Designing a minibinder against a DinB-like domain-containing protein

The target was a DinB-like domain-containing protein: MSLAESIFTEFDIQAPITRIFLERLPESKLTWRPHERSMTAGQLAFHLARVPGGVVQAVQQNPVQAPEFAMETQPTSVGEILETFDRSVVTVRKVLLAYNDDSMRETWRLMRGDEELLAIPRMQFLRDIMLNHWYQHRGQFSVYLRMLDVAVPASWGPSADERDPGQGFRWVHRPALVA

The binder started from this sequence: MSEFLRGQLRFFMDMLATLVAQGAVVLNNSSNTKAAKRFFEDYLDQAREEGDEEIAEELEEFLEQYFS

This is the structural model for those sequences.
């Protein structure tokens, strides 16, 4: 399995679960926030929707100029969030599976004019931002749903409301990780 | 400061914090670290000039935490 295929397989398992989380957001609560210093529920959901597609598009440009990759802050509807997420999933599949191991190991560079702000292997950026950071925000979002008195989906295990991680979760049928 | 630019800055701060926490980036005395520090300092100056107190406070806390 290539490096890109490994990362994509993990994303492909998790994307349906993330979609279930996004579907739970009540339309009337898009601008609700738990604290003045927190994102609104809509902003956090939109971030979850956009990050995977945005990250894979960003790594296509090497080097890339820092001001050119930005995120919108407040969505106008739950439908906009879900449509954006669905486009994000399509983008990840299309872009990520086009990489070979050499291109995944290539150093990706974030620039400001001629100054290099960051230099990191493409695969590491995808692992840390597209997956790990994304999971952190989904964990955040589960607390938002709880505070809004909405049933929280299972994910990396059951929640207080739901025992099954969803139909798309595949880890229980993967080849064994040999101890 | 525009909502677009504020969103961009928050994303960059979150991205860098994540990469540092994961051990993928080390902030040191390299030209990259100095350039990144200057990037955020420039936007802090802009936020202060425009009276955008919320993003200015966020940038100040971020700079203190990561770029002492």
């Amino acid at each position: 399995m290539s490096l890109a295929e490994s990362i994509f397989t993990e994303f492909d398992i998790q994307a349906p679960i993330t979609r279930i989380f996004l579907e739970r957001l009540p339309e009337s609560k898009l601008t609700w926030r738990p604290h003045e210093r927190s994102m609104t529920a809509g902003q956090l959901a939109f971030h979850l929707a956009r990050v995977p597609g945005g990250v894979v598009q960003a790594v296509q440009q090497n080097p890339v100029q820092a001001p050119e990759f930005a995120m919108e802050t407040q969505p106008t509807s739950v439908g906009e969030i879900l449509e954006t997420f669905d486009r994000s999933v399509v983008t990840v599949r299309k872009v990520l599976l086009a990489y070979n191991d050499d291109s995944m190991r290539e150093t990706w560079r974030l620039m400001r004019g001629d100054e290099e702000l960051l230099a990191i292997p493409r695969m590491q950026f995808l692992r840390d931002i597209m997956l790990n950071h994304w999971y952190q925000h989904r964990g955040q979002f589960s607390v938002y749903l709880r505070m809004l008195d909405v049933a929280v989906p299972a994910s990396w295990g059951p929640s207080a409301d739901e025992r099954d991680p969803g139909q798309g979760f595949r880890w229980v049928h993967r080849p064994a990780l040999v101890a | 400061m525009s909502e677009f630019l504020r969103g961009q800055l928050r994303f960059f701060m979150d991205m860098l914090a994540t990469l540092v926490a994961q051990g993928a980036v080390v902030l040191n005395n390299s030209s990259n670290t100095k350039a990144a520090k200057r990037f955020f300092e420039d936007y802090l100056d802009q936020a202060r000039e425009e009276g955008d107190e919320e993003i200015a406070e966020e940038l100040e806390e971020f700079l203190e935490q990561y770029f002492s």

Every structure and change in binding described here came from a model's predictions, and none was measured.

1. The first trial combined N32M and A35W in the binder's second helix, and the model judged the result less likely to bind. N32 had hydrogen-bonded to target E116, including its backbone, while A35 had rested against target E115. The variant could not be placed reliably. Methionine lacks asparagine's polar amide and tryptophan needs far more room than alanine, so either could have been responsible. The starting design remained the current lead.

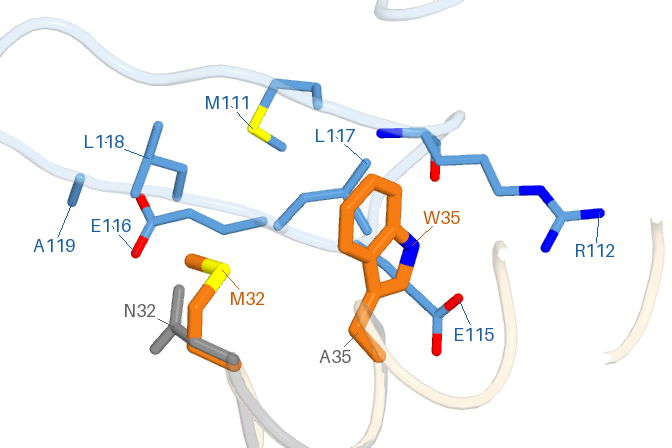
N32M and A35W, overlaid on the earlier pose near target E115, E116 and L117, with old side chains gray, new ones orange and target residues blue. Only one of the repeated predictions is pictured each time, with dashes for its possible hydrogen bonds; a bond that most other predictions lack is treated as absent in the text.

2. E3R and D14F, in the first helix, made binding less likely by the model and were dropped. E3 had only grazed target T73 and Q74, but D14 had hydrogen-bonded to target H133 and H137. No dependable complex emerged. A phenyl ring cannot replace those bonds, which made D14F the likelier cause, though the edits were not separated.

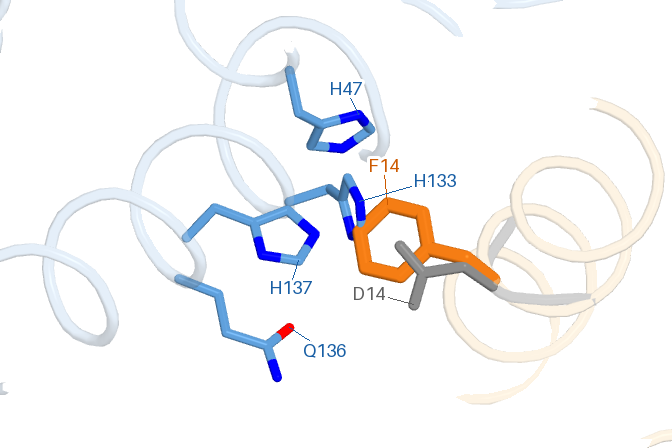
D14F, overlaid on the earlier pose beside target H47, H133 and H137.

3. With F4K, early in the first helix, the design was far more likely to bind, by the model. F4 had leaned on target A70, whereas lysine found no consistent partner, so the contacts did not explain the gain. Possibly a flexible, charged side chain suited this edge of the interface better than a partly exposed ring. This variant became the current lead.

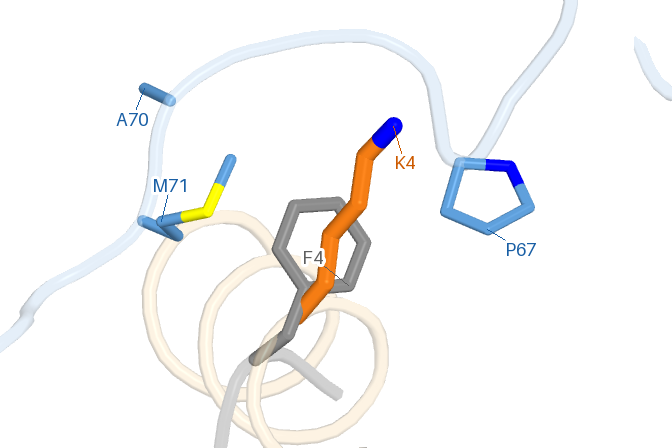
F4K near target P67, A70 and M71.

4. The model rated F39L, in the second helix, far less likely to bind than the current lead. F39 had touched target A66, R112 and L117; leucine kept R112 and L117 but lost A66. New contacts elsewhere, including a hydrogen bond from binder Q22 to target N132, did not compensate. The broad ring probably spanned this patch better than a shorter, branched side chain, and F39 stayed.

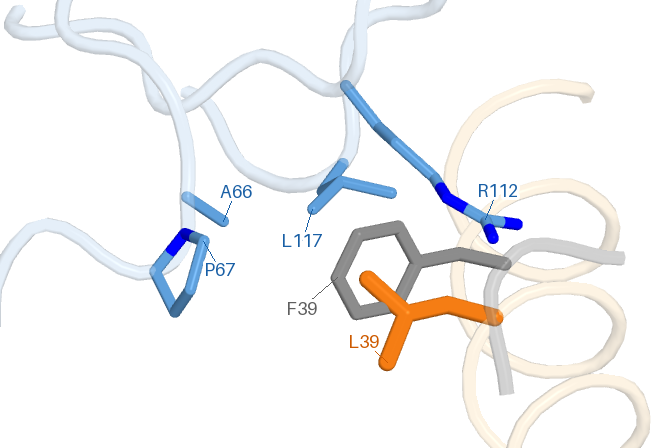
F39L among target A66, P67, R112 and L117.

5. Pairing D14T in the first helix with R38N in the second left the design far less likely to bind, according to the model. D14 had hydrogen-bonded to target H133, and R38 had formed a salt bridge with target E115. The variant's placement was uncertain. Each edit removed a charge that had a suitable partner, so either or both may have mattered, and neither was kept.

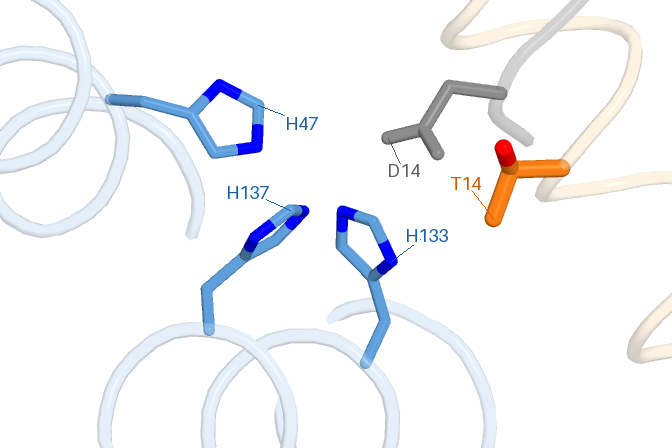
D14T beside target H47, H133 and H137.

6. N32E alone made binding far less likely in the prediction. N32 had lain against target E116 and hydrogen-bonded to it, and with glutamate there the model found no convincing arrangement. Glutamate's charged side chain cannot donate a hydrogen bond, and it would plausibly be repelled by E116. The current lead kept its asparagine.

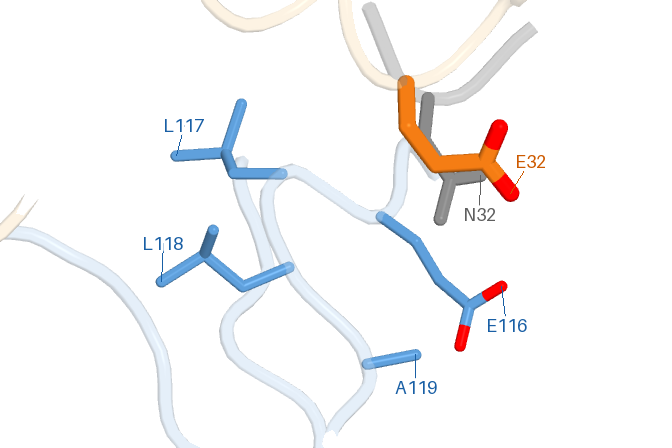
N32E next to target E116, L117 and L118.

7. Next came L5F and A35L, a combination the model considered far less likely to bind. L5, in the first helix, had just brushed target P67, while A35 had sat against target E115. The new contacts could not be trusted. Both trials that enlarged binder position 35 fared poorly, suggesting little room against the target strand, but each included a second edit. The pair was discarded.

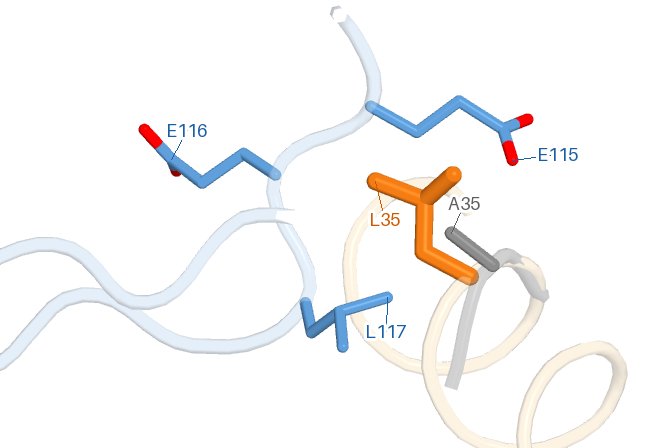
A35L, overlaid on the earlier pose against target E115, E116 and L117.

8. F39L returned alongside D42E, also in the second helix, and by the model the design was far less likely to bind. Glutamate preserved the salt bridge that D42 had made with target R112, while leucine again lost target A66. Since F39L alone had caused a large drop on the same lead, it could account for this one. Neither edit went forward.

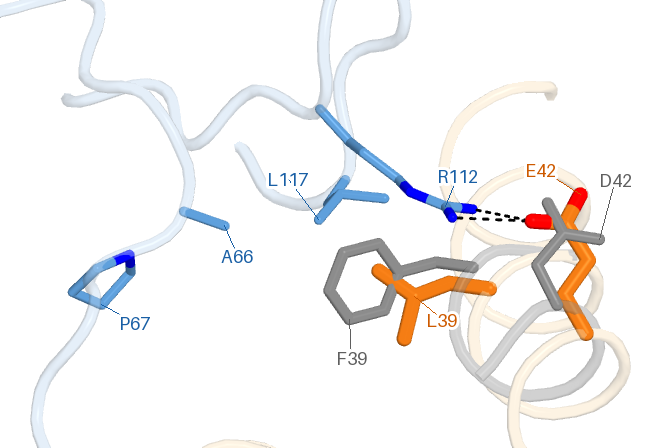
F39L and D42E with target A66, P67, R112 and L117.

9. N32Q left the design about as likely to bind as before, in the model's estimate. Glutamine retained the hydrogen bond to target E116, with its packing shifted onto L117 and L118, and binder Q8 gained a bond to the backbone of target P67. Glutamine and glutamate are nearly the same size, so the contrast with trial 6 suggested that charge and hydrogen bonding mattered more than length. The current lead was unchanged.

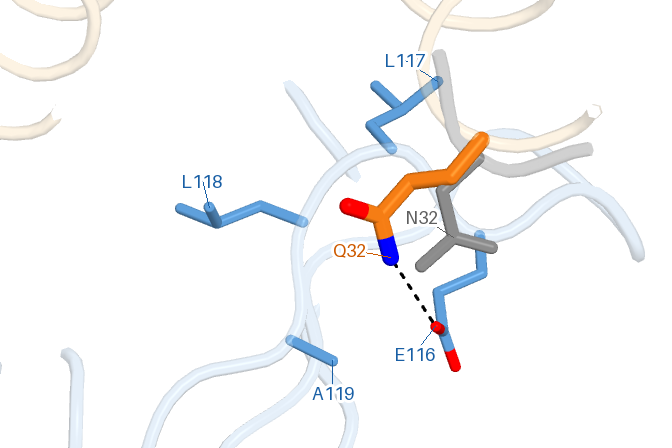
N32Q next to target E116, L117 and L118.

10. Y43F in the second helix and E61A in the third gave a design predicted to be less likely to bind. Y43 had skimmed target P67, and phenylalanine only skimmed target R112 instead. Alanine removed the binder's internal salt bridge between E61 and R37 and had no lasting contact with the target. These small interface changes offered no clear explanation, and the edits were set aside.

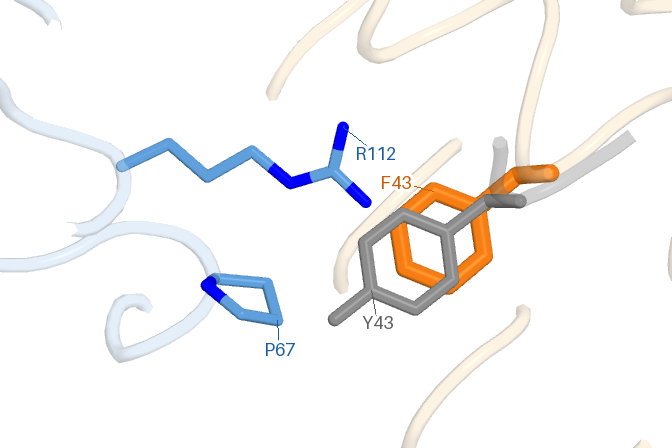
Y43F near target P67 and R112.

11. A24S, in the loop after the first helix, and S31P, near the start of the second, made the design more likely to bind, by the model. A24 had simply touched target Q124, whereas serine hydrogen-bonded to both Q124 and D128. Binder Q22 also gained a bond to target N132. Proline gave up S31's faint contact with target E116, but may have stiffened the start of the helix. Either edit could have helped, and both joined the current lead.

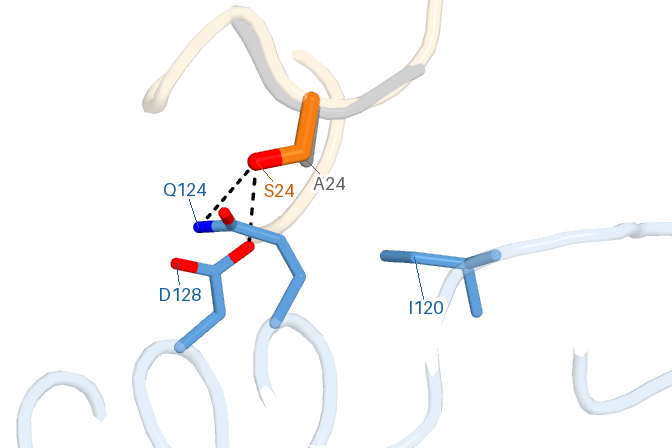
A24S beside target I120, Q124 and D128.

12. With G7R and T18R in the first helix, the model found binding far less likely. G7 had no regular target partner, but T18 had nestled against target I129 and H133 and hydrogen-bonded to the histidine. The variant had no reliable binding position. A long, charged arginine may not have fitted where compact threonine did, although G7R could also have contributed. Both were rejected.

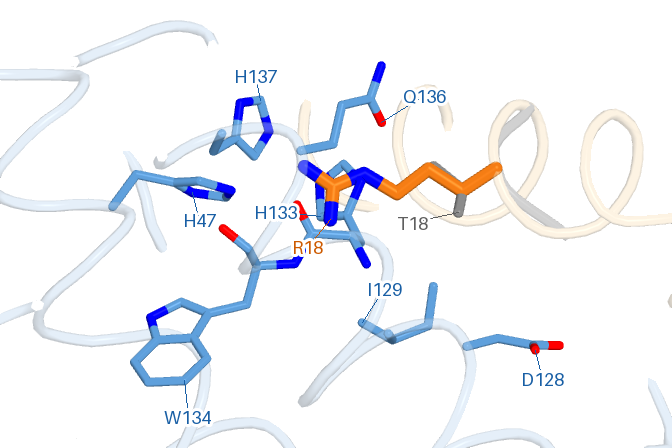
T18R, overlaid on the earlier pose among target D128, I129, H133 and H137.

13. The combination of N32T and F39L was less likely to bind, as modelled. Threonine kept asparagine's hydrogen bond to target E116 and its packing against E116 and L117. Leucine lost target A66 and P67, both of which F39 reached in this lead, and binder V25 slipped off target L118. F39L was the more plausible cause given its earlier showing, and the current lead stood.

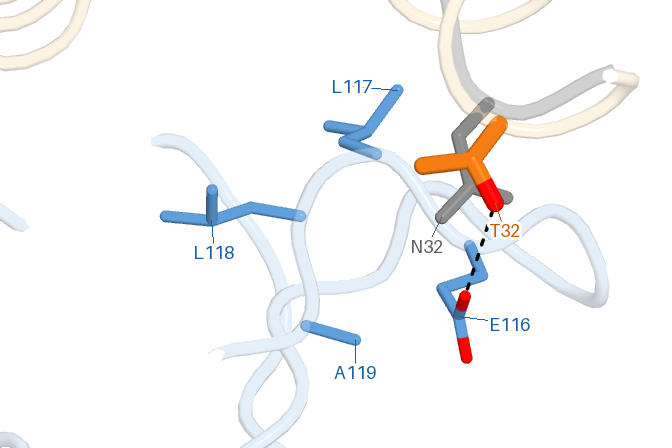
N32T next to target E116, L117 and L118.

14. F39M lowered the predicted likelihood of binding and was not kept. Like leucine, methionine held target R112 and L117 but missed A66 and P67. The binder's first helix also changed partners: F12 traded target L117 for A66 and P67, K4 picked up target M71, F11 lost it, and Q8 lost target A70. Being hydrophobic was apparently not enough to replace the ring.

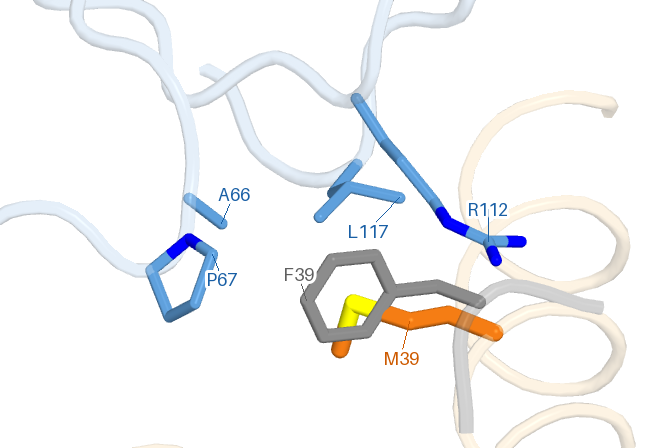
F39M among target A66, P67, R112 and L117.

15. F39D was far less likely to bind than the current lead, the model indicated. Where phenylalanine had bridged target A66, P67, R112 and L117, aspartate yielded no credible complex. Any attraction to R112 was presumably outweighed by lost packing and the cost of putting a charge against a largely nonpolar patch. F39 was retained.

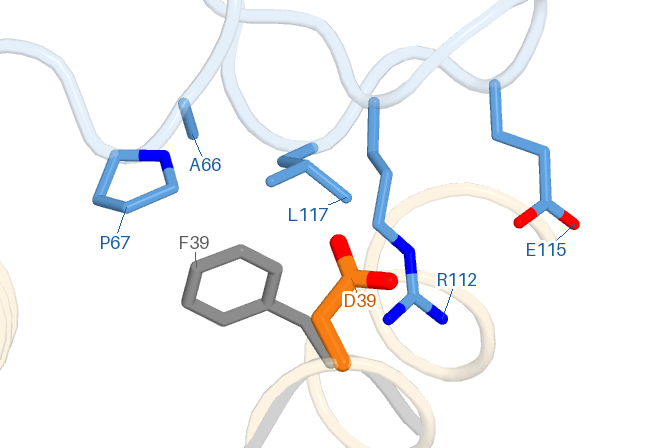
F39D, overlaid on the earlier pose among target A66, P67, R112 and L117.

16. F12M in the first helix, together with E61L in the third, made binding more likely by the model. F12 had lain against target L110 and L117, while methionine settled against A66, P67 and F69, and binder L5 gained contact with target P67. E61 had only grazed the binder's own R37, and leucine made no persistent target contact. Flexible methionine may have seated the first helix better, though an indirect effect of E61L remained possible. Both entered the current lead.

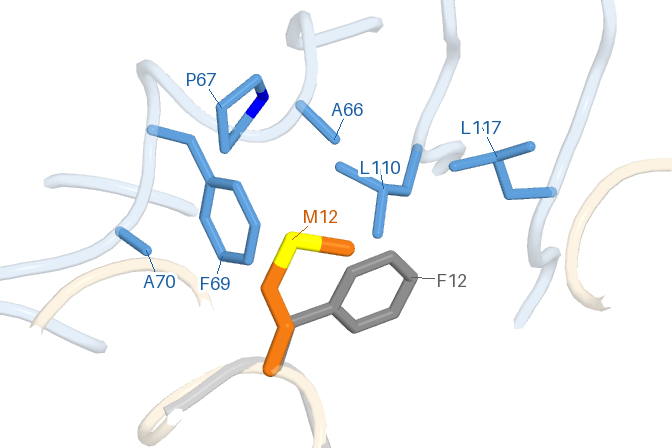
F12M with target A66, P67, F69, L110 and L117.

17. F11V in the first helix and S24E in the loop produced a design the model deemed far less likely to bind. F11 had covered target F69, A70 and M71, and S24 had hydrogen-bonded to target Q124 and D128. The variant could not be positioned with confidence. Valine may have left a gap, and glutamate may have been repelled by D128, but the trial could not distinguish these effects. Neither edit was adopted.

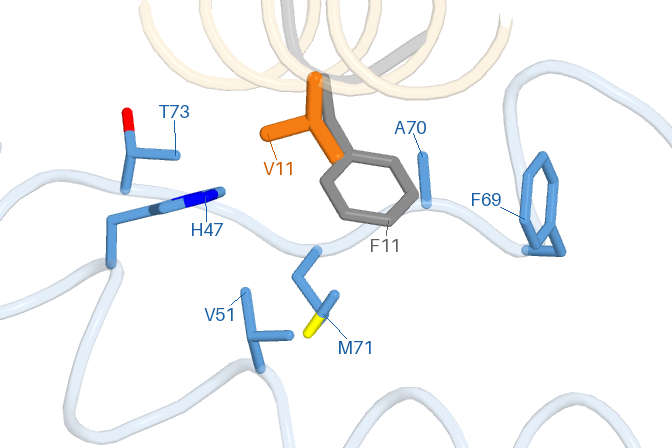
F11V, overlaid on the earlier pose near target F69, A70 and M71.

The best design overall came from trial 16 and carried F4K, F12M, A24S, S31P and E61L. By the model, it was far more likely to bind than the start, and its interface was predicted with confidence.

Its sequence was: MSEKLRGQLRFMMDMLATLVAQGSVVLNNSPNTKAAKRFFEDYLDQAREEGDEEIAEELELFLEQYFS

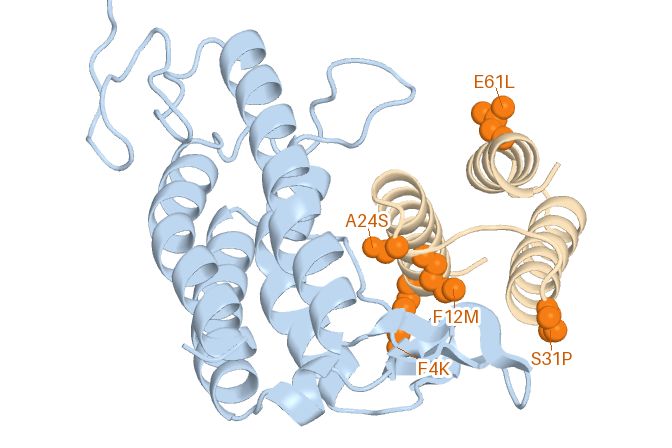
The final complex, with the target pale blue, the binder pale orange and side chains that differ from the start as orange spheres.

Along the binder's first helix, the predictions favored a hydrophobic face with polar edges. F11, M12, M15 and L19 together covered the target surface around F69, F125 and I129, although M15 and L19 were never varied. Beside them, binder D14 and T18 hydrogen-bonded to target H133, Q22 to target N132, and the small, polar S24 in the loop to target Q124 and D128. Lysine was preferred to phenylalanine at binder position 4, and in the final complex it formed a salt bridge with target E72.

On the binder's second helix, the clearest preferences were for phenylalanine at 39, spanning target A66, P67, R112 and L117, and a neutral amide at 32, facing target E116. Binder R38 and D42 supplied opposite charges for target E115 and R112. The predictions argued against leucine, methionine or aspartate at 39 and glutamate at 32. More tentatively, because those edits came in pairs, they also argued against bulk at binder positions 18 and 35, a smaller residue at 11, an acid at 24 and giving up D14 or R38.